Side-chain swaps in a minibinder for AB57_1909

The target is AB57_1909, a nucleoid-associated protein from Acinetobacter baumannii. The site spans strands, neighboring helices and connecting loops, where hydrophobic side chains lie among charged ones.

Target sequence: MNINMLMQQAQRMQKDMESNIKKAKEELAQTEVHAEAGGGLVKVTMTGRYIVKRIEINPELLQDEPDMIEDLIAAAVNDAVRQAEVVSEEKMQKANSGMGLPPGLAGMF

The binder has 67 residues and meets the site mainly through its first and second helices.

Starting binder sequence: SSGRRRLTREEREERVRKFRRAVELAAEVGEKYGPRANPIAAAKATRAFVEGAEELDKLIEELKRLL

This is the structural model for those sequences.
């Protein structure tokens, strides 16, 4: 195996990795996570690409102080972000591993 | 604060409907301009929701112009 063949193989692996990551990002855009705060007074739907799709608020919450409303929204959004991070990390790791090195070679990097 | 007046049930439900619309538009902005734009628009919607129905109306018009 000469250096030119190794360079071509590396370029093909890079191209395949980029394609797998793009596919994973597209799948994440269609994946939703759901978080709540205040026992369900605020519900957030977020994609695996961190788009807030929907915030559902119980209208009775408007009788509470504005700071409480803001705190519950923040709590639900932060929980949705944590959930989206888990899903995103798992999907991206699988995309990299699917392109990746044979198990024996992975330890070398 | 002490300056905030009480809302009727109908007013609360209307505020929530406007907020839901603003958040939906913010999601469309994220789809059009990239996902980083959505959190900014969603934060503006949250602030407008607390401030009042007029602020939500202004934001909805602003978001529609972006789309």
């Amino acid at each position: 195996m000469n250096i030119n063949m190794l360079m071509q193989q590396a370029q093909r692996m890079q191209k395949d990795m980029e394609s797998n990551i793009k596919k994973a990002k597209e799948e994440l855009a269609q994946t939703e996570v759901h978080a709540e705060a205040g026992g369900g007074l605020v519900k957030v739907t977020m994609t695996g690409r961190y788009i807030v799709k929907r915030i559902e608020i119980n209208p009775e919450l408007l009788q509470d102080e504005p700071d409480m409303i803001e705190d519950l929204i923040a709590a639900a959004v932060n929980d949705a972000v944590r959930q989206a991070e888990v899903v995103s990390e798992e999907k991206m790791q699988k995309a990299n591993s699917g392109m990746g090195l044979p198990p024996g070679l992975a330890g070398m990097f | 604060s002490s300056g905030r007046r009480r809302l009727t049930r109908e007013e609360r439900e209307e505020r929530v409907r406007k907020f839901r619309r603003a958040v939906e538009l913010a999601a469309e902005v994220g789809e059009k301009y990239g996902p980083r734009a959505n959190p900014i628009a969603a934060a503006k919607a949250t602030r407008a929701f607390v401030e009042g129905a007029e602020e939500l109306d202004k934001l909805i018009e602003e978001l529609k112009r972006l789309l």

Each step makes one swap in the parent sequence, the best binder so far. All structures and outcomes are computed, and none has been confirmed by experiment.

What does Val50→Arg do in the binder's second helix? Predicted binding is weaker, so valine stays. Val50 rests against the target's Pro66 and Glu70, whereas the arginine variant cannot be placed on the target with confidence. A long, charged side chain may fit poorly here, even with a glutamate nearby.

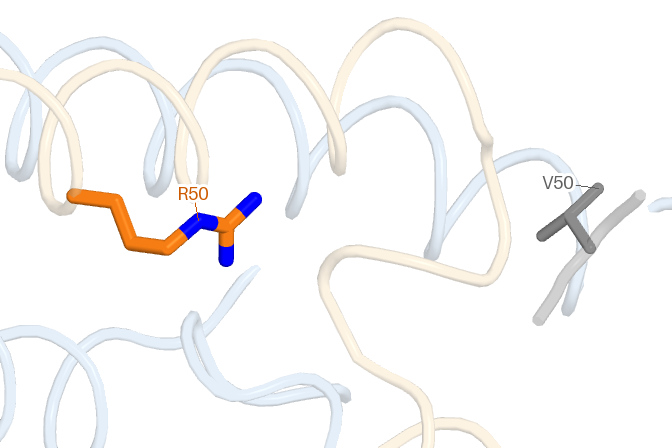
Val50→Arg with the old binder laid onto the new pose, the old side chain gray and the new one orange; target residues, blue in close-ups, are too distant to be drawn here. Here and below, any dashes link polar atoms that lie close in one sampled model; the description keeps to bonds found in a majority of the models.

How does Arg12→Ser fare in the first helix? Predicted affinity is about the same, and the parent sequence stands. Arg12 lies against the target's Pro59, Leu62 and Gln63 and forms a salt bridge with its Glu60. Serine keeps only Pro59 and Leu62. New links from binder Arg4 to target Glu65 and from binder Arg6 to target Gln63 may offset the loss.

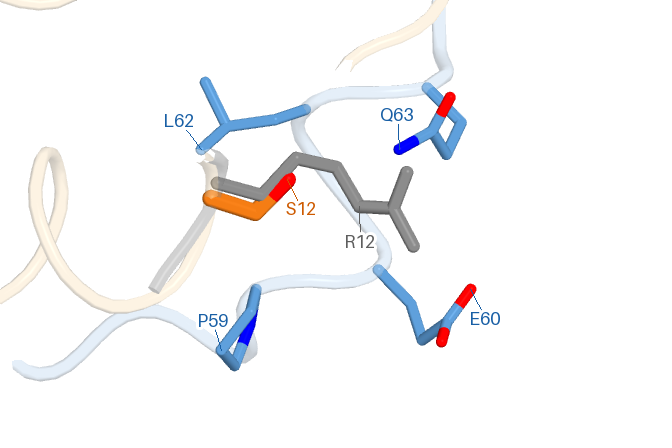
Arg12→Ser with target Pro59, Glu60, Leu62 and Gln63.

What follows from Arg20→Asn, further along that helix? Predicted binding hardly changes, and the swap is not kept. Arg20 holds a positive charge near the target's Arg54, while neutral asparagine just grazes target Ile55. Any relief from repulsion may be canceled elsewhere, since binder Arg12 and Arg47 lose their salt bridges to target Glu60 and Glu70.

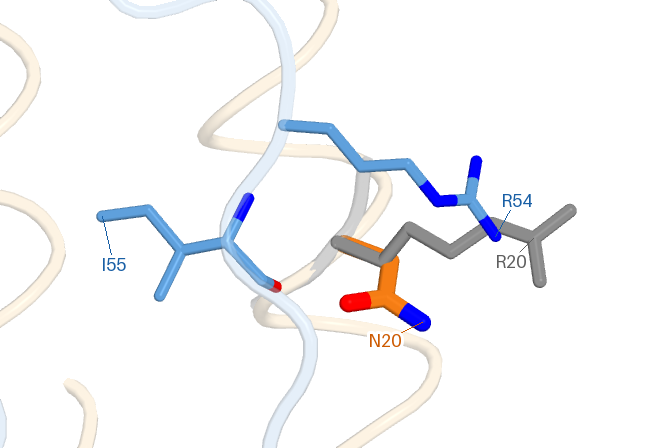
Arg20→Asn with target Arg54 and Ile55.

And Gly30→Met, also in the first helix? This variant is less likely to bind, by the model, so glycine remains. Gly30 only brushes the target's Ile51, and with methionine the binder's placement becomes uncertain. There may be too little room for a large side chain.

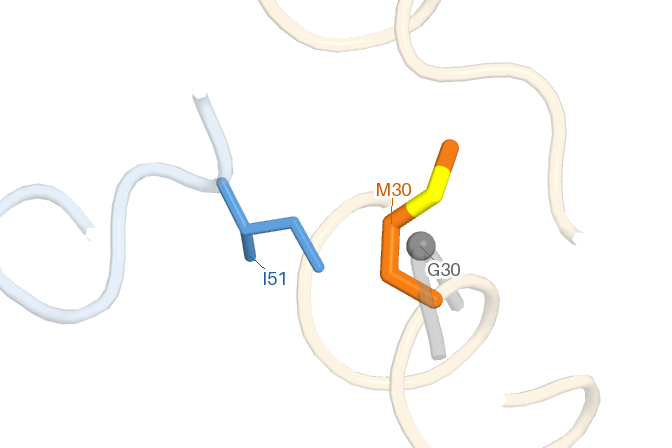
Gly30→Met with target Ile51.

What happens with Phe49→Leu in the second helix? Predicted binding is much stronger, and Leu49 enters the parent sequence. Phenylalanine touches the target's Ile57, Leu62 and Ile69. Leucine keeps only Leu62, but binder Val16 now reaches target Ile57. A plausible reading is that a smaller hydrophobic group lets the helices settle against this patch better than the rigid ring does.

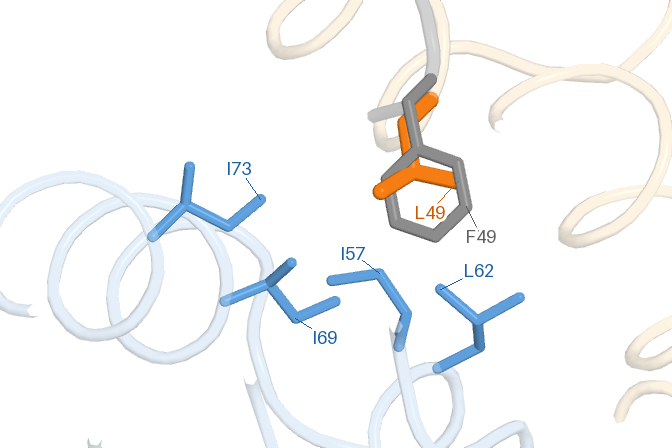
Phe49→Leu with target Ile57, Leu62, Ile69 and Ile73.

What is the effect of Arg47→Lys on the same helix? The two are about level by the score, so arginine stays. In this parent sequence Arg47 only skims the target's Glu70, while lysine forms a salt bridge with it. The swap preserves the positive charge, and the closer pairing brings no evident advantage.

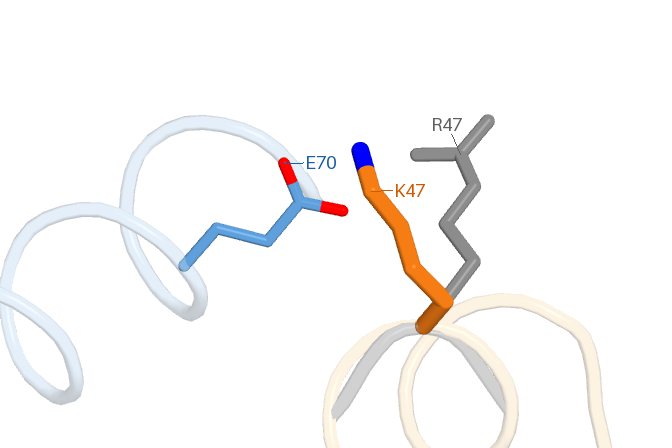
Arg47→Lys with target Glu70.

How does Leu49→Met compare? Predicted affinity falls sharply, and leucine is retained. Both side chains touch the target's Leu62, and binder Pro35 even gains contact with target Ile51, so the contacts do not explain the drop. Shape may matter, as methionine is unbranched and more flexible than leucine.

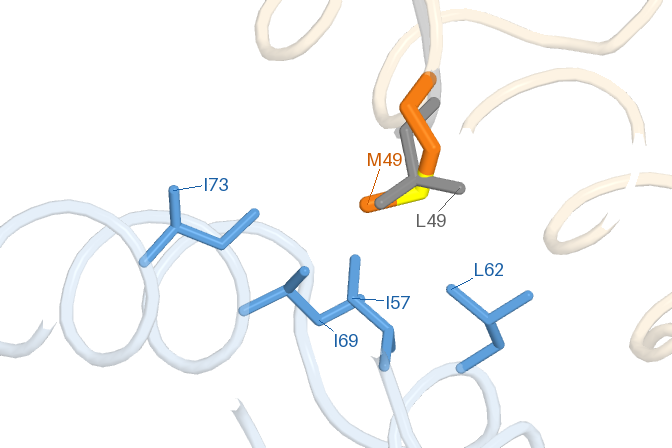
Leu49→Met with target Ile57, Leu62, Ile69 and Ile73.

Back in the first helix, what comes of Arg20→Gln? Predicted binding is essentially unchanged, and the swap is set aside. Glutamine removes the like charge beside the target's Arg54 and lightly touches the stretch from there to Ile57. Meanwhile binder Ala27 and Glu31 lose their hold on target Lys53, including a salt bridge, which may balance any benefit.

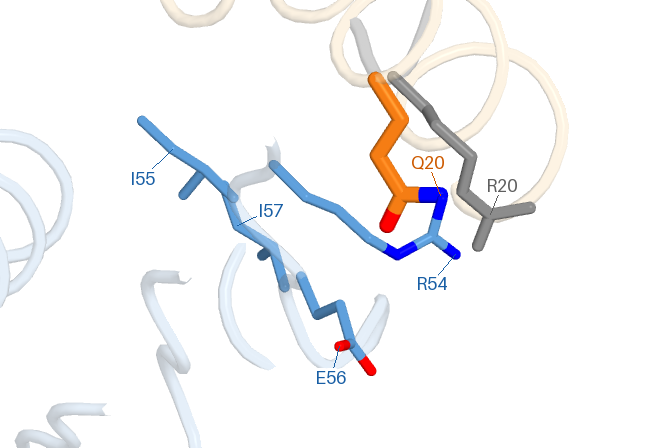
Arg20→Gln with target Arg54, Ile55, Glu56 and Ile57.

Where does Arg12→Leu lead? It is predicted to diminish binding, so Arg12 stays. The contacts with target Pro59, Leu62 and Gln63 and the salt bridge to Glu60 disappear, leucine finds no lasting partner, and the binder sits differently. Since serine is tolerated in an earlier parent sequence, the lost charge is unlikely to be the whole cause. A branched hydrophobic group may suit this partly polar spot poorly.

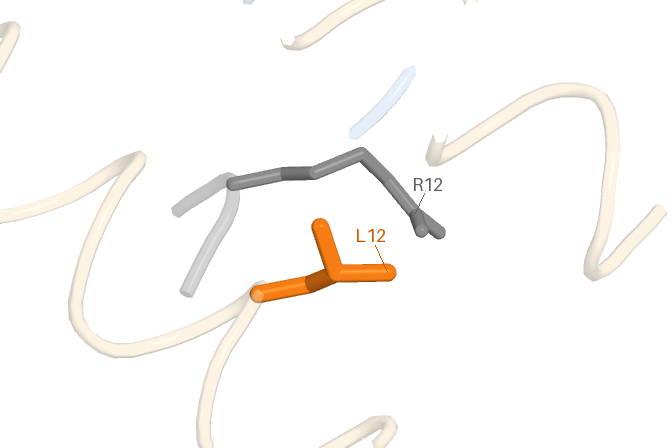
Arg12→Leu with the old binder laid onto the new pose and no target residue near enough to be drawn.

What does Ala42→Val do in the second helix? Predicted affinity rises sharply, and Val42 is carried forward alongside Leu49. Alanine makes no consistent contact with the target, whereas valine reaches Val52 on a target strand. Its added methyl groups probably fill a gap and bury hydrophobic surface.

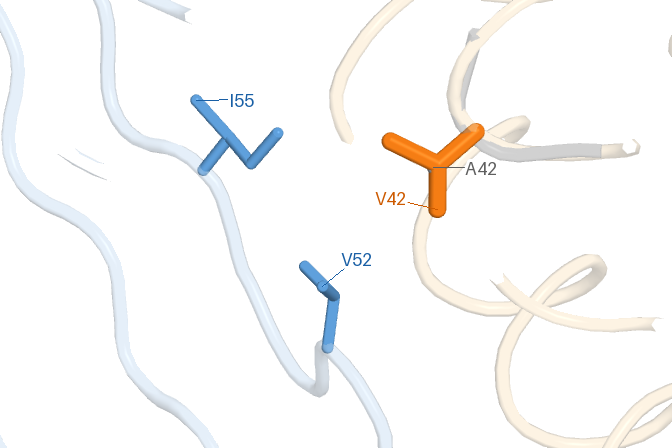
Ala42→Val with target Val52 and Ile55.

How does the binder respond to Val50→Tyr? The variant is far inferior by the score and is dropped. Valine lies against the target's Glu70, and tyrosine adds a hydrogen bond to it and a contact with target Pro66. The binder's N-terminal end gains hydrogen bonds too. However, binder Thr46 loses target Glu70 and Ile73, and binder Arg47 loses its salt bridge to Glu70. The bulky ring may push this part of the second helix away, consistent with arginine's result at position 50.

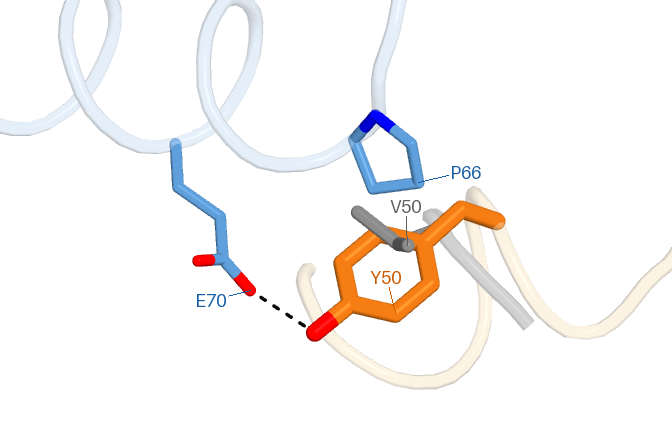
Val50→Tyr with target Pro66 and Glu70.

What about Pro39→Met, early in the second helix? It is predicted to boost binding, and Met39 joins the parent sequence. Proline has no stable partner on the target, while methionine extends to the target's Val77. Binder Pro35 also comes to rest on target Tyr50 and Ile51. The longer hydrophobic side chain is a likely cause, though removing proline's constraint on the backbone may contribute.

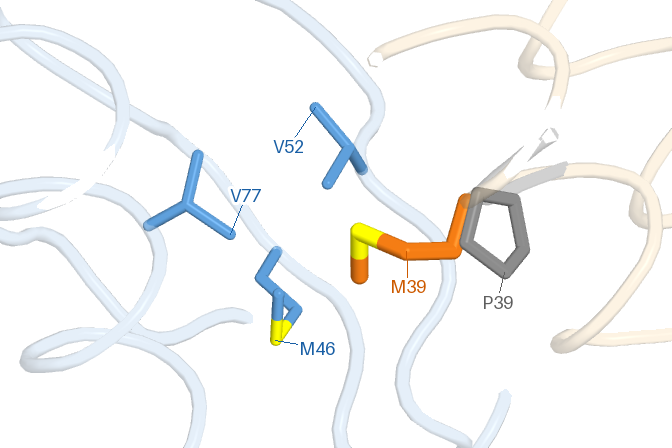
Pro39→Met with target Met46, Val52 and Val77.

How does Leu49→Ile turn out? The binder is about as likely to bind, by the model, and leucine stays. Isoleucine keeps the contact with target Leu62, while binder Arg4 gains a salt bridge to target Glu65 and binder Arg12 a hydrogen bond to the backbone of target Pro59. Set beside phenylalanine and methionine, this suggests a preference for a compact, branched hydrophobic side chain.

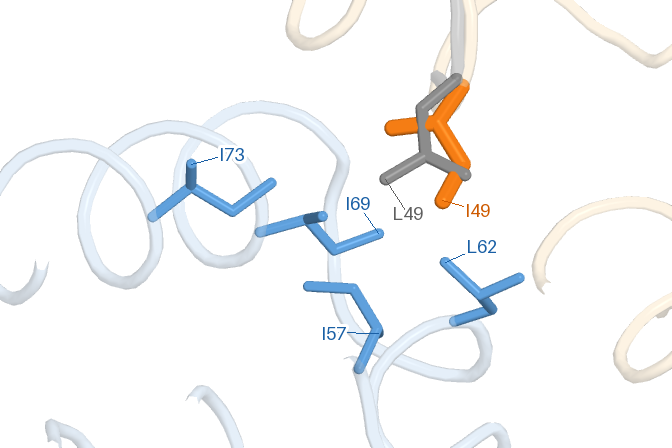
Leu49→Ile with target Ile57, Leu62, Ile69 and Ile73.

What does Arg20→Gln do with Val42 and Met39 in place? Predicted affinity holds steady, so the parent sequence is unchanged. Arg20 now has no persistent target contact, and glutamine only grazes the target's Arg54, Ile55 and Glu56. Some contacts shift elsewhere, with binder Val16 losing target Ile57, but position 20 itself appears to contribute little.

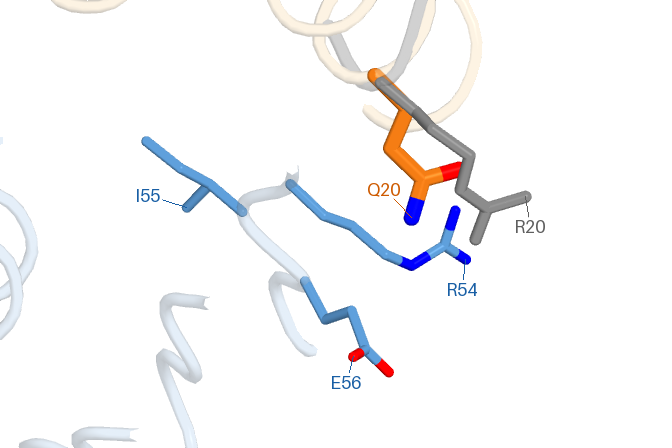
Arg20→Gln with target Arg54, Ile55 and Glu56.

What results from Thr46→Asn in the second helix? Predicted binding is much the same, and threonine remains. Both residues sit against the target's Glu70 and Ile73, although binder Pro35 loses target Ile51 after the swap. Either modest polar side chain seems to suit this partly charged, partly hydrophobic surface.

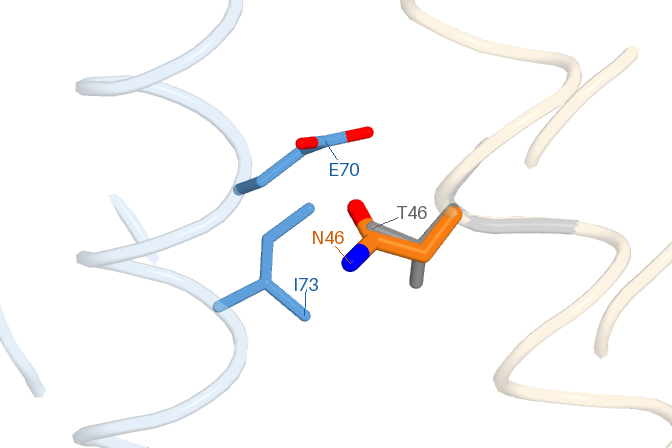
Thr46→Asn with target Glu70 and Ile73.

The best design overall carries Pro39→Met + Ala42→Val + Phe49→Leu. Its predicted binding is far stronger than that of the starting binder, and its interface is modelled with confidence.

Final binder sequence: SSGRRRLTREEREERVRKFRRAVELAAEVGEKYGPRANMIAVAKATRALVEGAEELDKLIEELKRLL

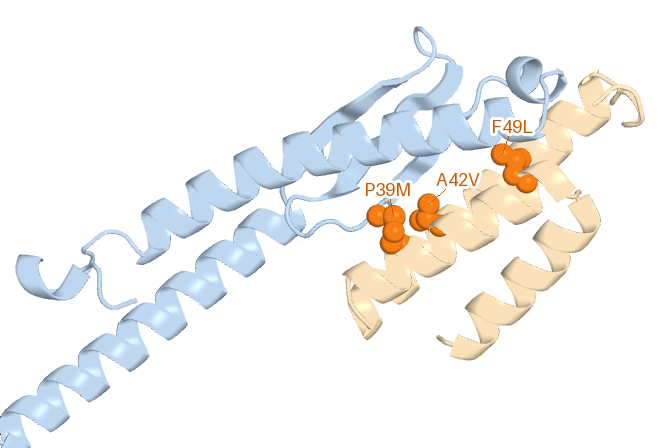
The whole final complex, with the target pale blue, the binder pale orange and the side chains that differ from the start as orange spheres.

What, then, does this target want from a binder? The predictions favor well-sized hydrophobic side chains along the second helix: methionine at 39 to reach target Val77, valine at 42 against target Val52, and leucine or isoleucine at 49 against target Leu62. They also favor a small residue such as valine at 50, beside target Pro66, Ile69 and Glu70.

The rest of the modelled interface includes positions that no step varies. Binder Val16, Phe19 and Val23 cover the target's surface around Ile55, Ile57 and Pro59, binder Asn38 hydrogen-bonds to the backbone of target Val52, and binder Glu31 pairs with target Lys53. Several polar binder positions allow some choice: arginine or serine at 12, arginine, asparagine or glutamine at 20, threonine or asparagine at 46, and arginine or lysine at 47.

The predictions disfavor arginine or tyrosine at binder position 50, phenylalanine or methionine at 49, methionine at 30 and leucine at 12. They favor added bulk where it reaches a hydrophobic partner from the early part of the second helix, and compact side chains at 49 and 50, where extra contacts alone do not bring stronger predicted binding.